What shapes an antibody's fit to a Lactobacillales acylphosphatase

The antibody Fv in this study covers a mostly helical patch of acylphosphatase, where charged and hydrophobic side chains lie together near the enzyme's N terminus. All structures here are computer models, and every outcome is a prediction drawn from them rather than a measurement.

Target sequence: MKHLSINVDGLVQGVGFRYSTLQVAVELGVTGTVRNELDGSVSIEAEAPQKELYIFLNRVKSSPSPFGKVRKLDYTFSDDLQHYKKFTVIG

Starting design: VH: QVQLQQSGAELMKPGASVKISCKATGYTAKNYSIEWVKQRPGHGLEWIGEIIPVIDLIHYNEKFKGKATFTADKSSNTAYMQLSSLTSEDSAVYYCARAIIGGGLYPLYWGQGTSVTVSS VL: DIKMTQSPSSMYASLGERVTITCKASQDISYLLNWFQQKPGKSPKTLIYRADRLMDGVPSRFSGSGSGQDYSLTISSLEYEDMGIYYCLQYEDLPNTFGSGTKLEIK

The two are predicted to dock like this:
Amino acid sequence: MKHLSINVDGLVQGVGFRYSTLQVAVELGVTGTVRNELDGSVSIEAEAPQKELYIFLNRVKSSPSPFGKVRKLDYTFSDDLQHYKKFTVIG
Amino acid sequence: QVQLQQSGAELMKPGASVKISCKATGYTAKNYSIEWVKQRPGHGLEWIGEIIPVIDLIHYNEKFKGKATFTADKSSNTAYMQLSSLTSEDSAVYYCARAIIGGGLYPLYWGQGTSVTVSS
Amino acid sequence: DIKMTQSPSSMYASLGERVTITCKASQDISYLLNWFQQKPGKSPKTLIYRADRLMDGVPSRFSGSGSGQDYSLTISSLEYEDMGIYYCLQYEDLPNTFGSGTKLEIK
Repeated sequence: MKHLSINVDGLVQGVGFRYSTLQVAVELGVTGTVRNELDGSVSIEAEAPQKELYIFLNRVKSSPSPFGKVRKLDYTFSDDLQHYKKFTVIG
Repeated sequence: QVQLQQSGAELMKPGASVKISCKATGYTAKNYSIEWVKQRPGHGLEWIGEIIPVIDLIHYNEKFKGKATFTADKSSNTAYMQLSSLTSEDSAVYYCARAIIGGGLYPLYWGQGTSVTVSS
Repeated sequence: DIKMTQSPSSMYASLGERVTITCKASQDISYLLNWFQQKPGKSPKTLIYRADRLMDGVPSRFSGSGSGQDYSLTISSLEYEDMGIYYCLQYEDLPNTFGSGTKLEIK
């Protein structure tokens, strides 16, 4: 189990990005959170086995919403788990 | 059922390269990895590395970096491993195995193995 | 690298006997472990995935258990066809690593 933090810049708010991200997370069995930030970015916290997280990251980078566009993506892996029970849209 | 068919046995000279194929037939999942494994008598099973074709991601065991090279042809559901600069230590049975990825549930389906013998 | 310590390295058992094989990881692997059987001259066959999930077509006499660093494969009543070598594999972290194997022979 790994923890993955992602911050996404681009056309990512108001385009169904968070809810499309939730659908991808459920498909892969990824737990965590997604939220809009005040600066127009989206922040994601994700926990799963390593292979699932690589696929999840790739899907986010390519925008899970057909109406979104990712211009910049920053991410960090860690072993410091929060132990999320499900994937939740929180803001 | 998923079946993995590997290419046939190879008798090779030292210093040569060999390319082993691994073709998947039957039902195929979108999210999968191909794992490559080495087995020498008395050495058990050794993980060489993996390829995740949907995202073009490759991981090598550091021990095999520079020895093994992975490629995949998604249209034919075939993965390849090339072994370079062969020595007698490369004489082994090589397996491919396919893992379906999701929820940490990695059922592995194994190929039949490919014997590589490096002559002196 | 996560070291997998598999025990025993070999064993003899009688038909109908309960058999337990163990793997200990050098760190917590969060159930991310598979068990394989390899019969003489054959490729490995997956028995158990994610520590305790039985692969389709594998007899119910096989079961997996464990958590954290400690995992076990159990055969509730040994049958002749169960002879072979058993391996575990952790997939929590790269490189993925196998246990050294347990050779199961029937007396």

HC and LC denote the binder's heavy and light chains, each numbered sequentially. Every variant is built on, and compared with, the current lead, initially the starting design.

1. What does HC I101T, in CDR-H3, do to the starting design? Predicted affinity falls sharply, and the substitution is dropped. The isoleucine packs against target K51, E52 and I55, whereas the threonine variant yields no reliable model of the complex. A smaller, more polar side chain probably cannot supply that central packing.

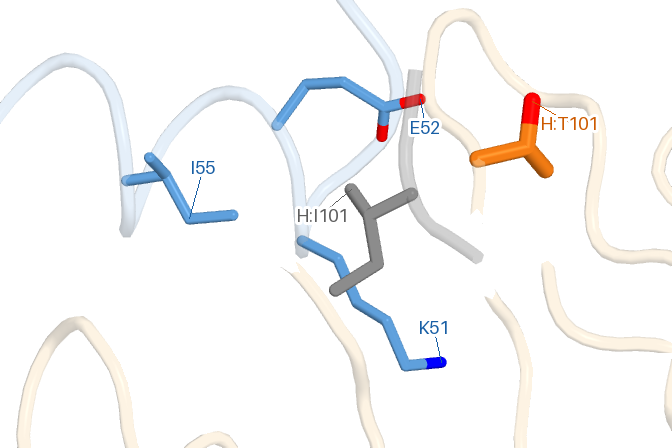
HC I101T is overlaid on the earlier design's pose by target K51, E52 and I55, with the old side chain gray, the new one orange and target residues blue. The close-ups each come from a single predicted structure, whose polar contacts are dashed; the text goes by what most predictions agree on, which may be fewer bonds.

2. How does HC G103Y, in the same loop, fare? Predicted affinity rises, making this the current lead. The glycine's backbone hydrogen bonds to target L28 and E52 survive, while the tyrosine adds packing on L28 and G29 and a hydrogen bond to the V26 backbone. HC I52 also gains contact with target I55. These additions apparently outweigh a lost salt bridge between HC E35 and target K51.

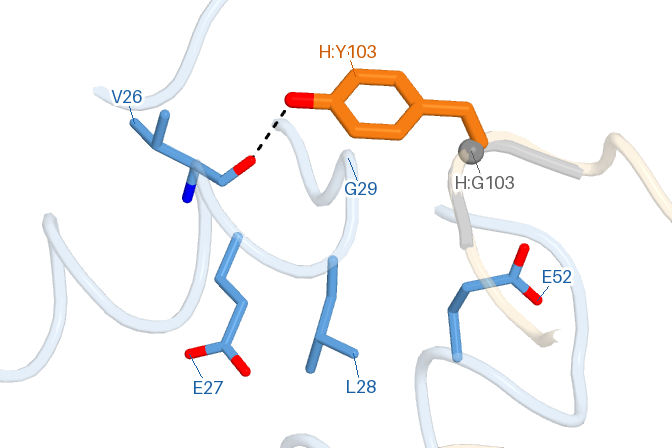
HC G103Y is shown with target V26, E27, L28, G29 and E52.

3. What happens next door with HC G104N? The variant is expected to be a much weaker binder and is set aside. Asparagine keeps the glycine's backbone hydrogen bond to target E52 and adds packing on P49. However, HC G102 loses its bond to E52, and LC E92 loses a salt bridge with target K2, suggesting that the side chain disturbs its surroundings.

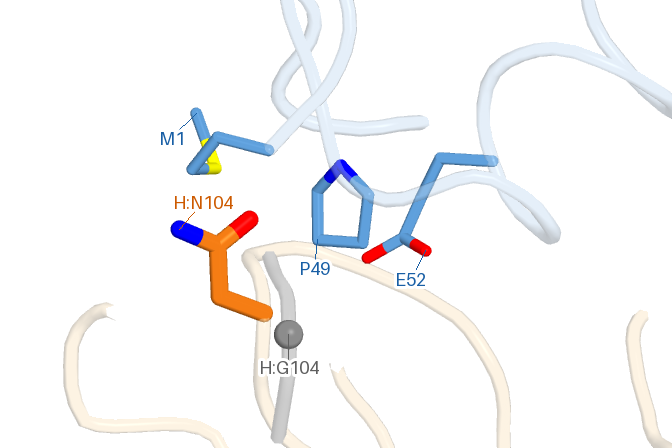
HC G104N is shown with target M1, P49 and E52.

4. And HC G104R? Predicted affinity falls steeply, so the glycine stays. Where glycine bonds to target E52 through its backbone, arginine gives no trustworthy pose to inspect. Its positive charge might seem suited to a glutamate, but the long side chain may be hard to accommodate.

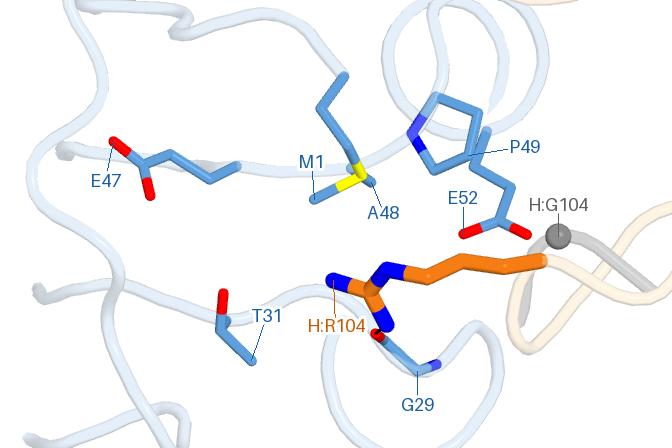
HC G104R is shown with target M1, G29, T31, E47, A48, P49 and E52.

5. What follows from HC I55V, in CDR-H2? Predicted affinity is essentially unchanged, and the lead stands. Isoleucine packs on target Y54, I55 and N58; the shorter valine trades Y54 for R59. Elsewhere, HC N31 reaches target L28 and HC E35 and E50 gain contacts with K51, while HC G102 loses its bond to E52. The changes seem to cancel.

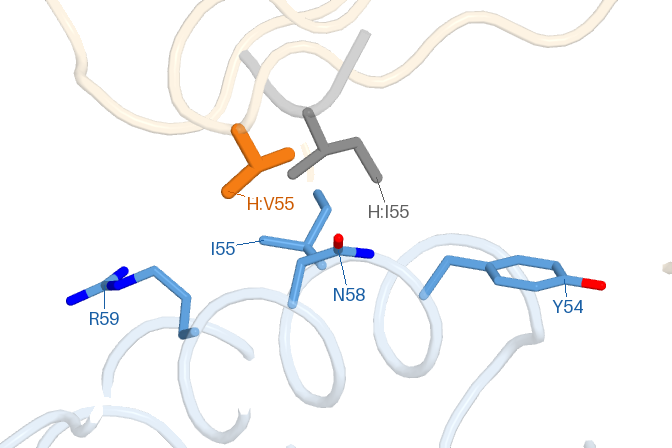
HC I55V is shown with target Y54, I55, N58 and R59.

6. How does LC N96E, in CDR-L3, compare? It is expected to be a stronger binder and becomes the current lead. Asparagine only grazes target K51, but glutamate forms a salt bridge with it. The extra reach and complementary charge are the likely source of the gain.

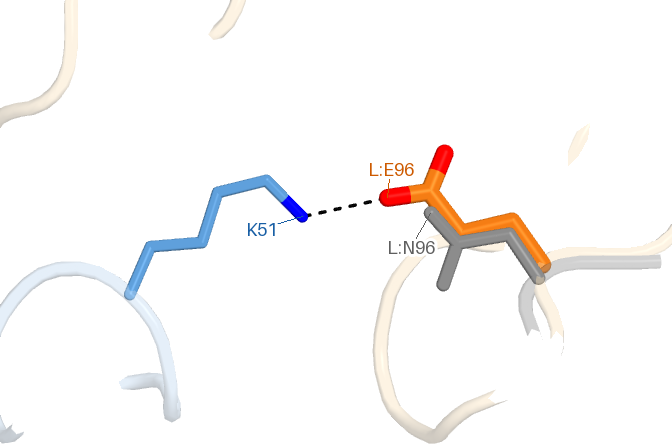
LC N96E is shown with target K51.

7. What does HC G104Q bring? A large fall in predicted affinity rules it out. Glutamine retains the backbone bond to target E52 and packs on M1 and P49, yet HC G102 loses its E52 bond, as it does with asparagine. New packing appears to be poor compensation for unsettling this loop.

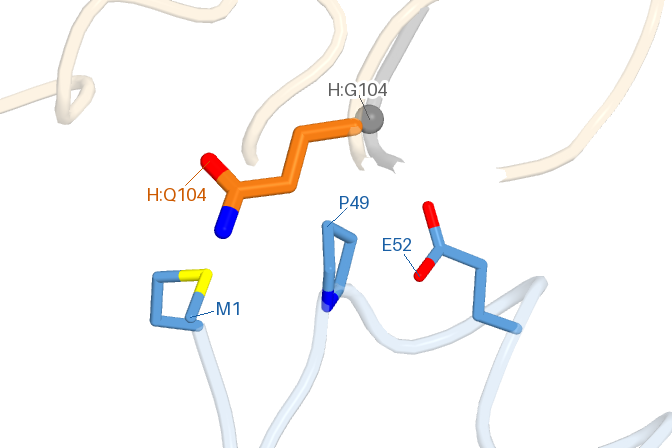
HC G104Q is shown with target M1, P49 and E52.

8. Does HC I52M, in CDR-H2, make a difference? Predicted affinity holds about level, and the substitution is not kept. Isoleucine packs on target K51 and I55, methionine on K51 alone, while HC N31 picks up contact with target L28. Either hydrophobic side chain seems adequate here.

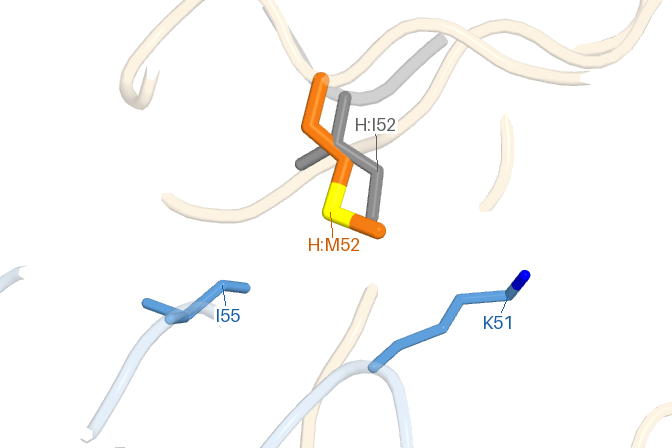
HC I52M is shown with target K51 and I55.

9. What comes of HC Y103V? A far weaker binder is expected, so tyrosine remains. Valine merely brushes target E27, L28 and G29, losing the tyrosine's packing and the hydrogen bonds to V26, L28 and E52. HC I52 also leaves target K51, and LC E92 comes near the like-charged target D79. Since even glycine makes the backbone bonds, valine's branching close to the main chain may interfere with them.

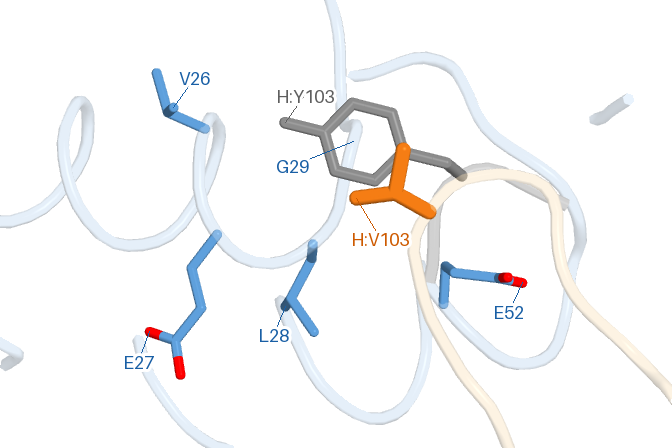
HC Y103V is shown with target V26, E27, L28, G29 and E52.

10. Where does HC I101K lead? Predicted affinity drops heavily, and the lead is unchanged. The isoleucine's packing on target K51, E52 and I55 gives way to a complex that cannot be modelled with confidence. Together with the threonine result, this suggests that the position needs hydrophobic bulk, even with E52 available as a charge partner.

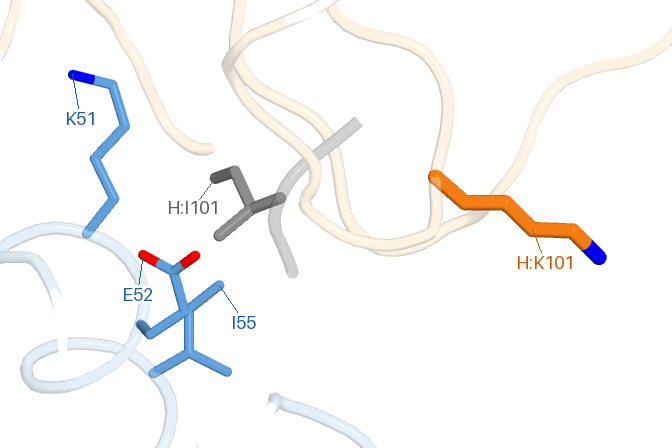
HC I101K is overlaid on the earlier design's pose by target K51, E52 and I55.

11. What is the effect of LC L94Y, in CDR-L3? Predicted affinity rises, and the variant takes over as the current lead. Leucine makes only glancing contact with target Q50, whereas tyrosine packs against it and hydrogen bonds to K51. LC E92 also gains a backbone bond to Q50. A broad ring with a polar tip seems well matched to these polar residues.

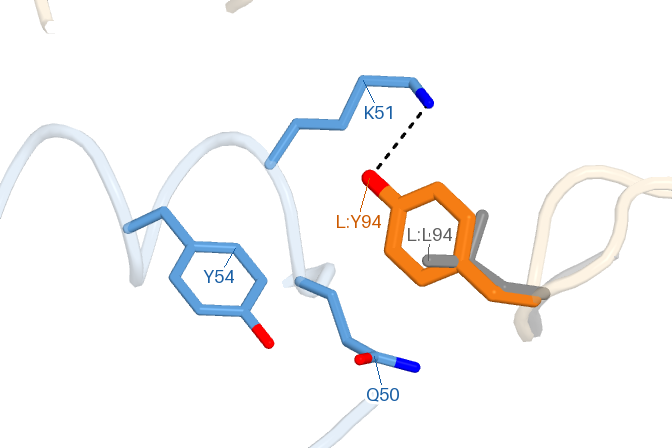
LC L94Y is shown with target Q50, K51 and Y54.

12. How about LC Y94K at the same position? This variant is expected to be a weaker binder and is discarded. Lysine hydrogen bonds to target Q50 but gives up the tyrosine's packing there and its bond to K51. A positive charge may also be unwelcome near that target lysine.

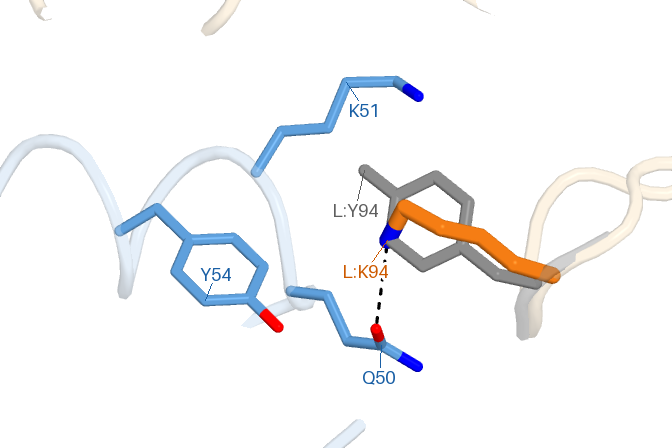
LC Y94K is shown with target Q50, K51 and Y54.

13. What does HC I55R do? Predicted affinity falls a long way, and isoleucine is retained. The original side chain rests on target Y54, I55 and N58, but the arginine variant has no dependable pose. Given that valine is tolerated, a plausible reading is that this spot prefers a compact hydrophobic group to a long cation, especially with target R59 nearby.

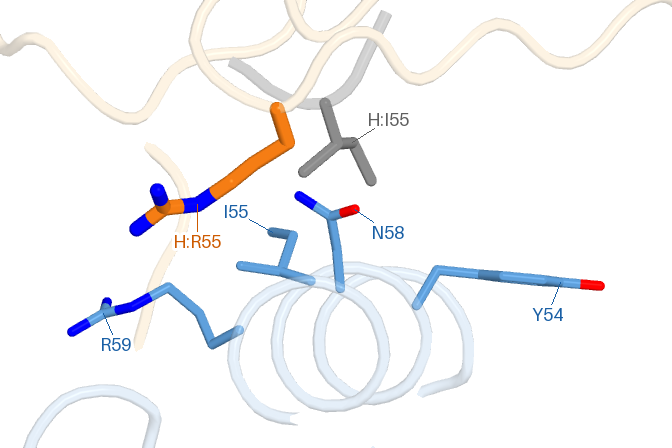
HC I55R is shown with target Y54, I55, N58 and R59.

14. How does HC N31I, in CDR-H1, turn out? Predicted affinity falls, leaving the lead in place. Both residues pack on target I55, so the added hydrophobicity brings no new partner. Meanwhile, HC I52 loses contact with target I55, and LC Y94 loses its bond to K51, perhaps reflecting a small shift across the interface.

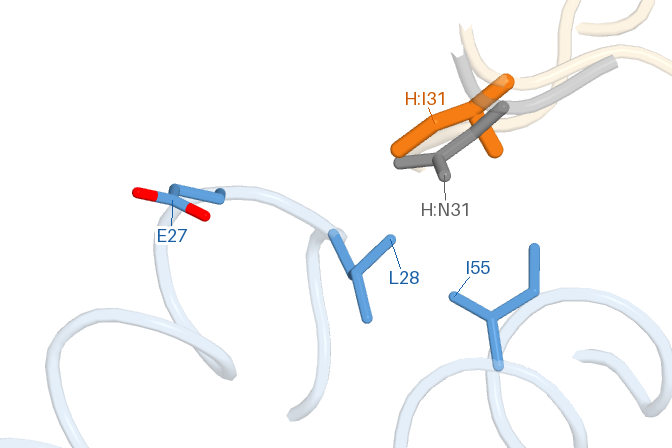
HC N31I is shown with target E27, L28 and I55.

15. What results from HC G104H? A weaker binder is expected, and it is not carried forward. Histidine keeps the backbone bond to target E52 and packs on M1 and P49, but the bonds from HC G102 to E52 and LC Y94 to K51 disappear. The penalty is milder than with the smaller asparagine, so size alone cannot explain this position; glycine's backbone freedom may matter too.

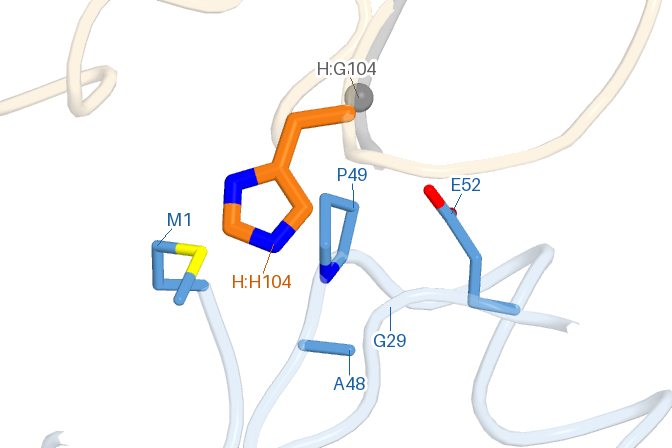
HC G104H is shown with target M1, G29, A48, P49 and E52.

16. Does HC L57I, in CDR-H2, change anything? Predicted affinity falls, so leucine stays. Both isomers pack on target Y54, and the contacts offer no explanation for the difference.

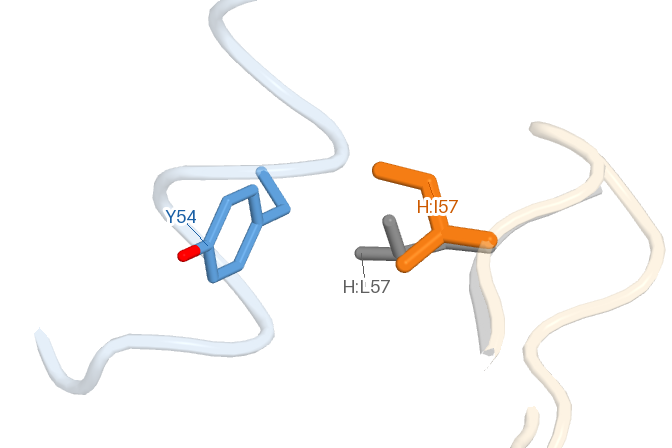
HC L57I is shown with target Y54.

17. What about HC I100T, in CDR-H3? The variant is expected to be a stronger binder and becomes the current lead. Neither isoleucine nor threonine touches the target consistently, so contacts do not account for the gain. An indirect effect on the loop's shape is possible.

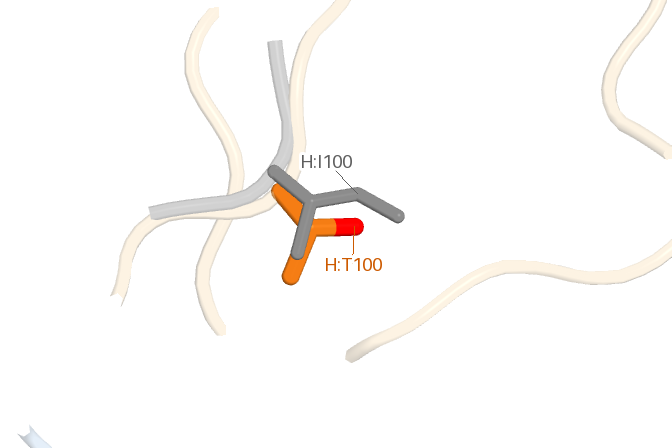
HC I100T is shown with no target residue close enough to be drawn.

The best design overall carries HC I100T + HC G103Y + LC L94Y + LC N96E. Its interface is modelled with confidence, and its predicted affinity is far above that of the starting design.

Final design: VH: QVQLQQSGAELMKPGASVKISCKATGYTAKNYSIEWVKQRPGHGLEWIGEIIPVIDLIHYNEKFKGKATFTADKSSNTAYMQLSSLTSEDSAVYYCARATIGYGLYPLYWGQGTSVTVSS VL: DIKMTQSPSSMYASLGERVTITCKASQDISYLLNWFQQKPGKSPKTLIYRADRLMDGVPSRFSGSGSGQDYSLTISSLEYEDMGIYYCLQYEDYPETFGSGTKLEIK

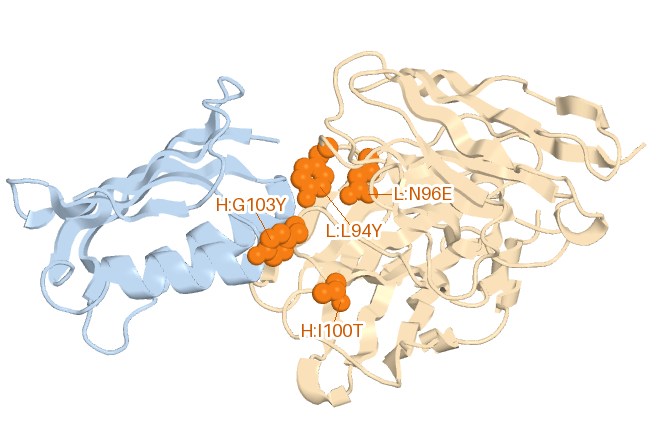
The whole final complex shows the target in pale blue, the binder in pale orange and the side chains that differ from the start as orange spheres.

For this target, the predictions favor a binder centered on target K51 and E52. K51 is best met by acidic side chains, at HC E35, HC E50 and LC E96, and by LC Y94, which also packs on Q50. E52 takes hydrogen bonds from the backbone of HC 102 to 104 and from HC Y106. Within that loop, the models prefer hydrophobic isoleucine at HC 101, tyrosine at HC 103 to engage target V26, L28 and G29, and glycine at HC 104. Threonine is favored over isoleucine at HC 100, despite making no steady contact.

Around target Y54 and I55, the predictions favor hydrophobic packing from CDR-H2: isoleucine or methionine at HC 52, isoleucine or valine at HC 55, and leucine at HC 57. They argue against any of the side chains tried at HC 104, threonine at HC 101, valine at HC 103, isoleucine at HC 31 or 57, and positive residues at HC 55, HC 101 or LC 94.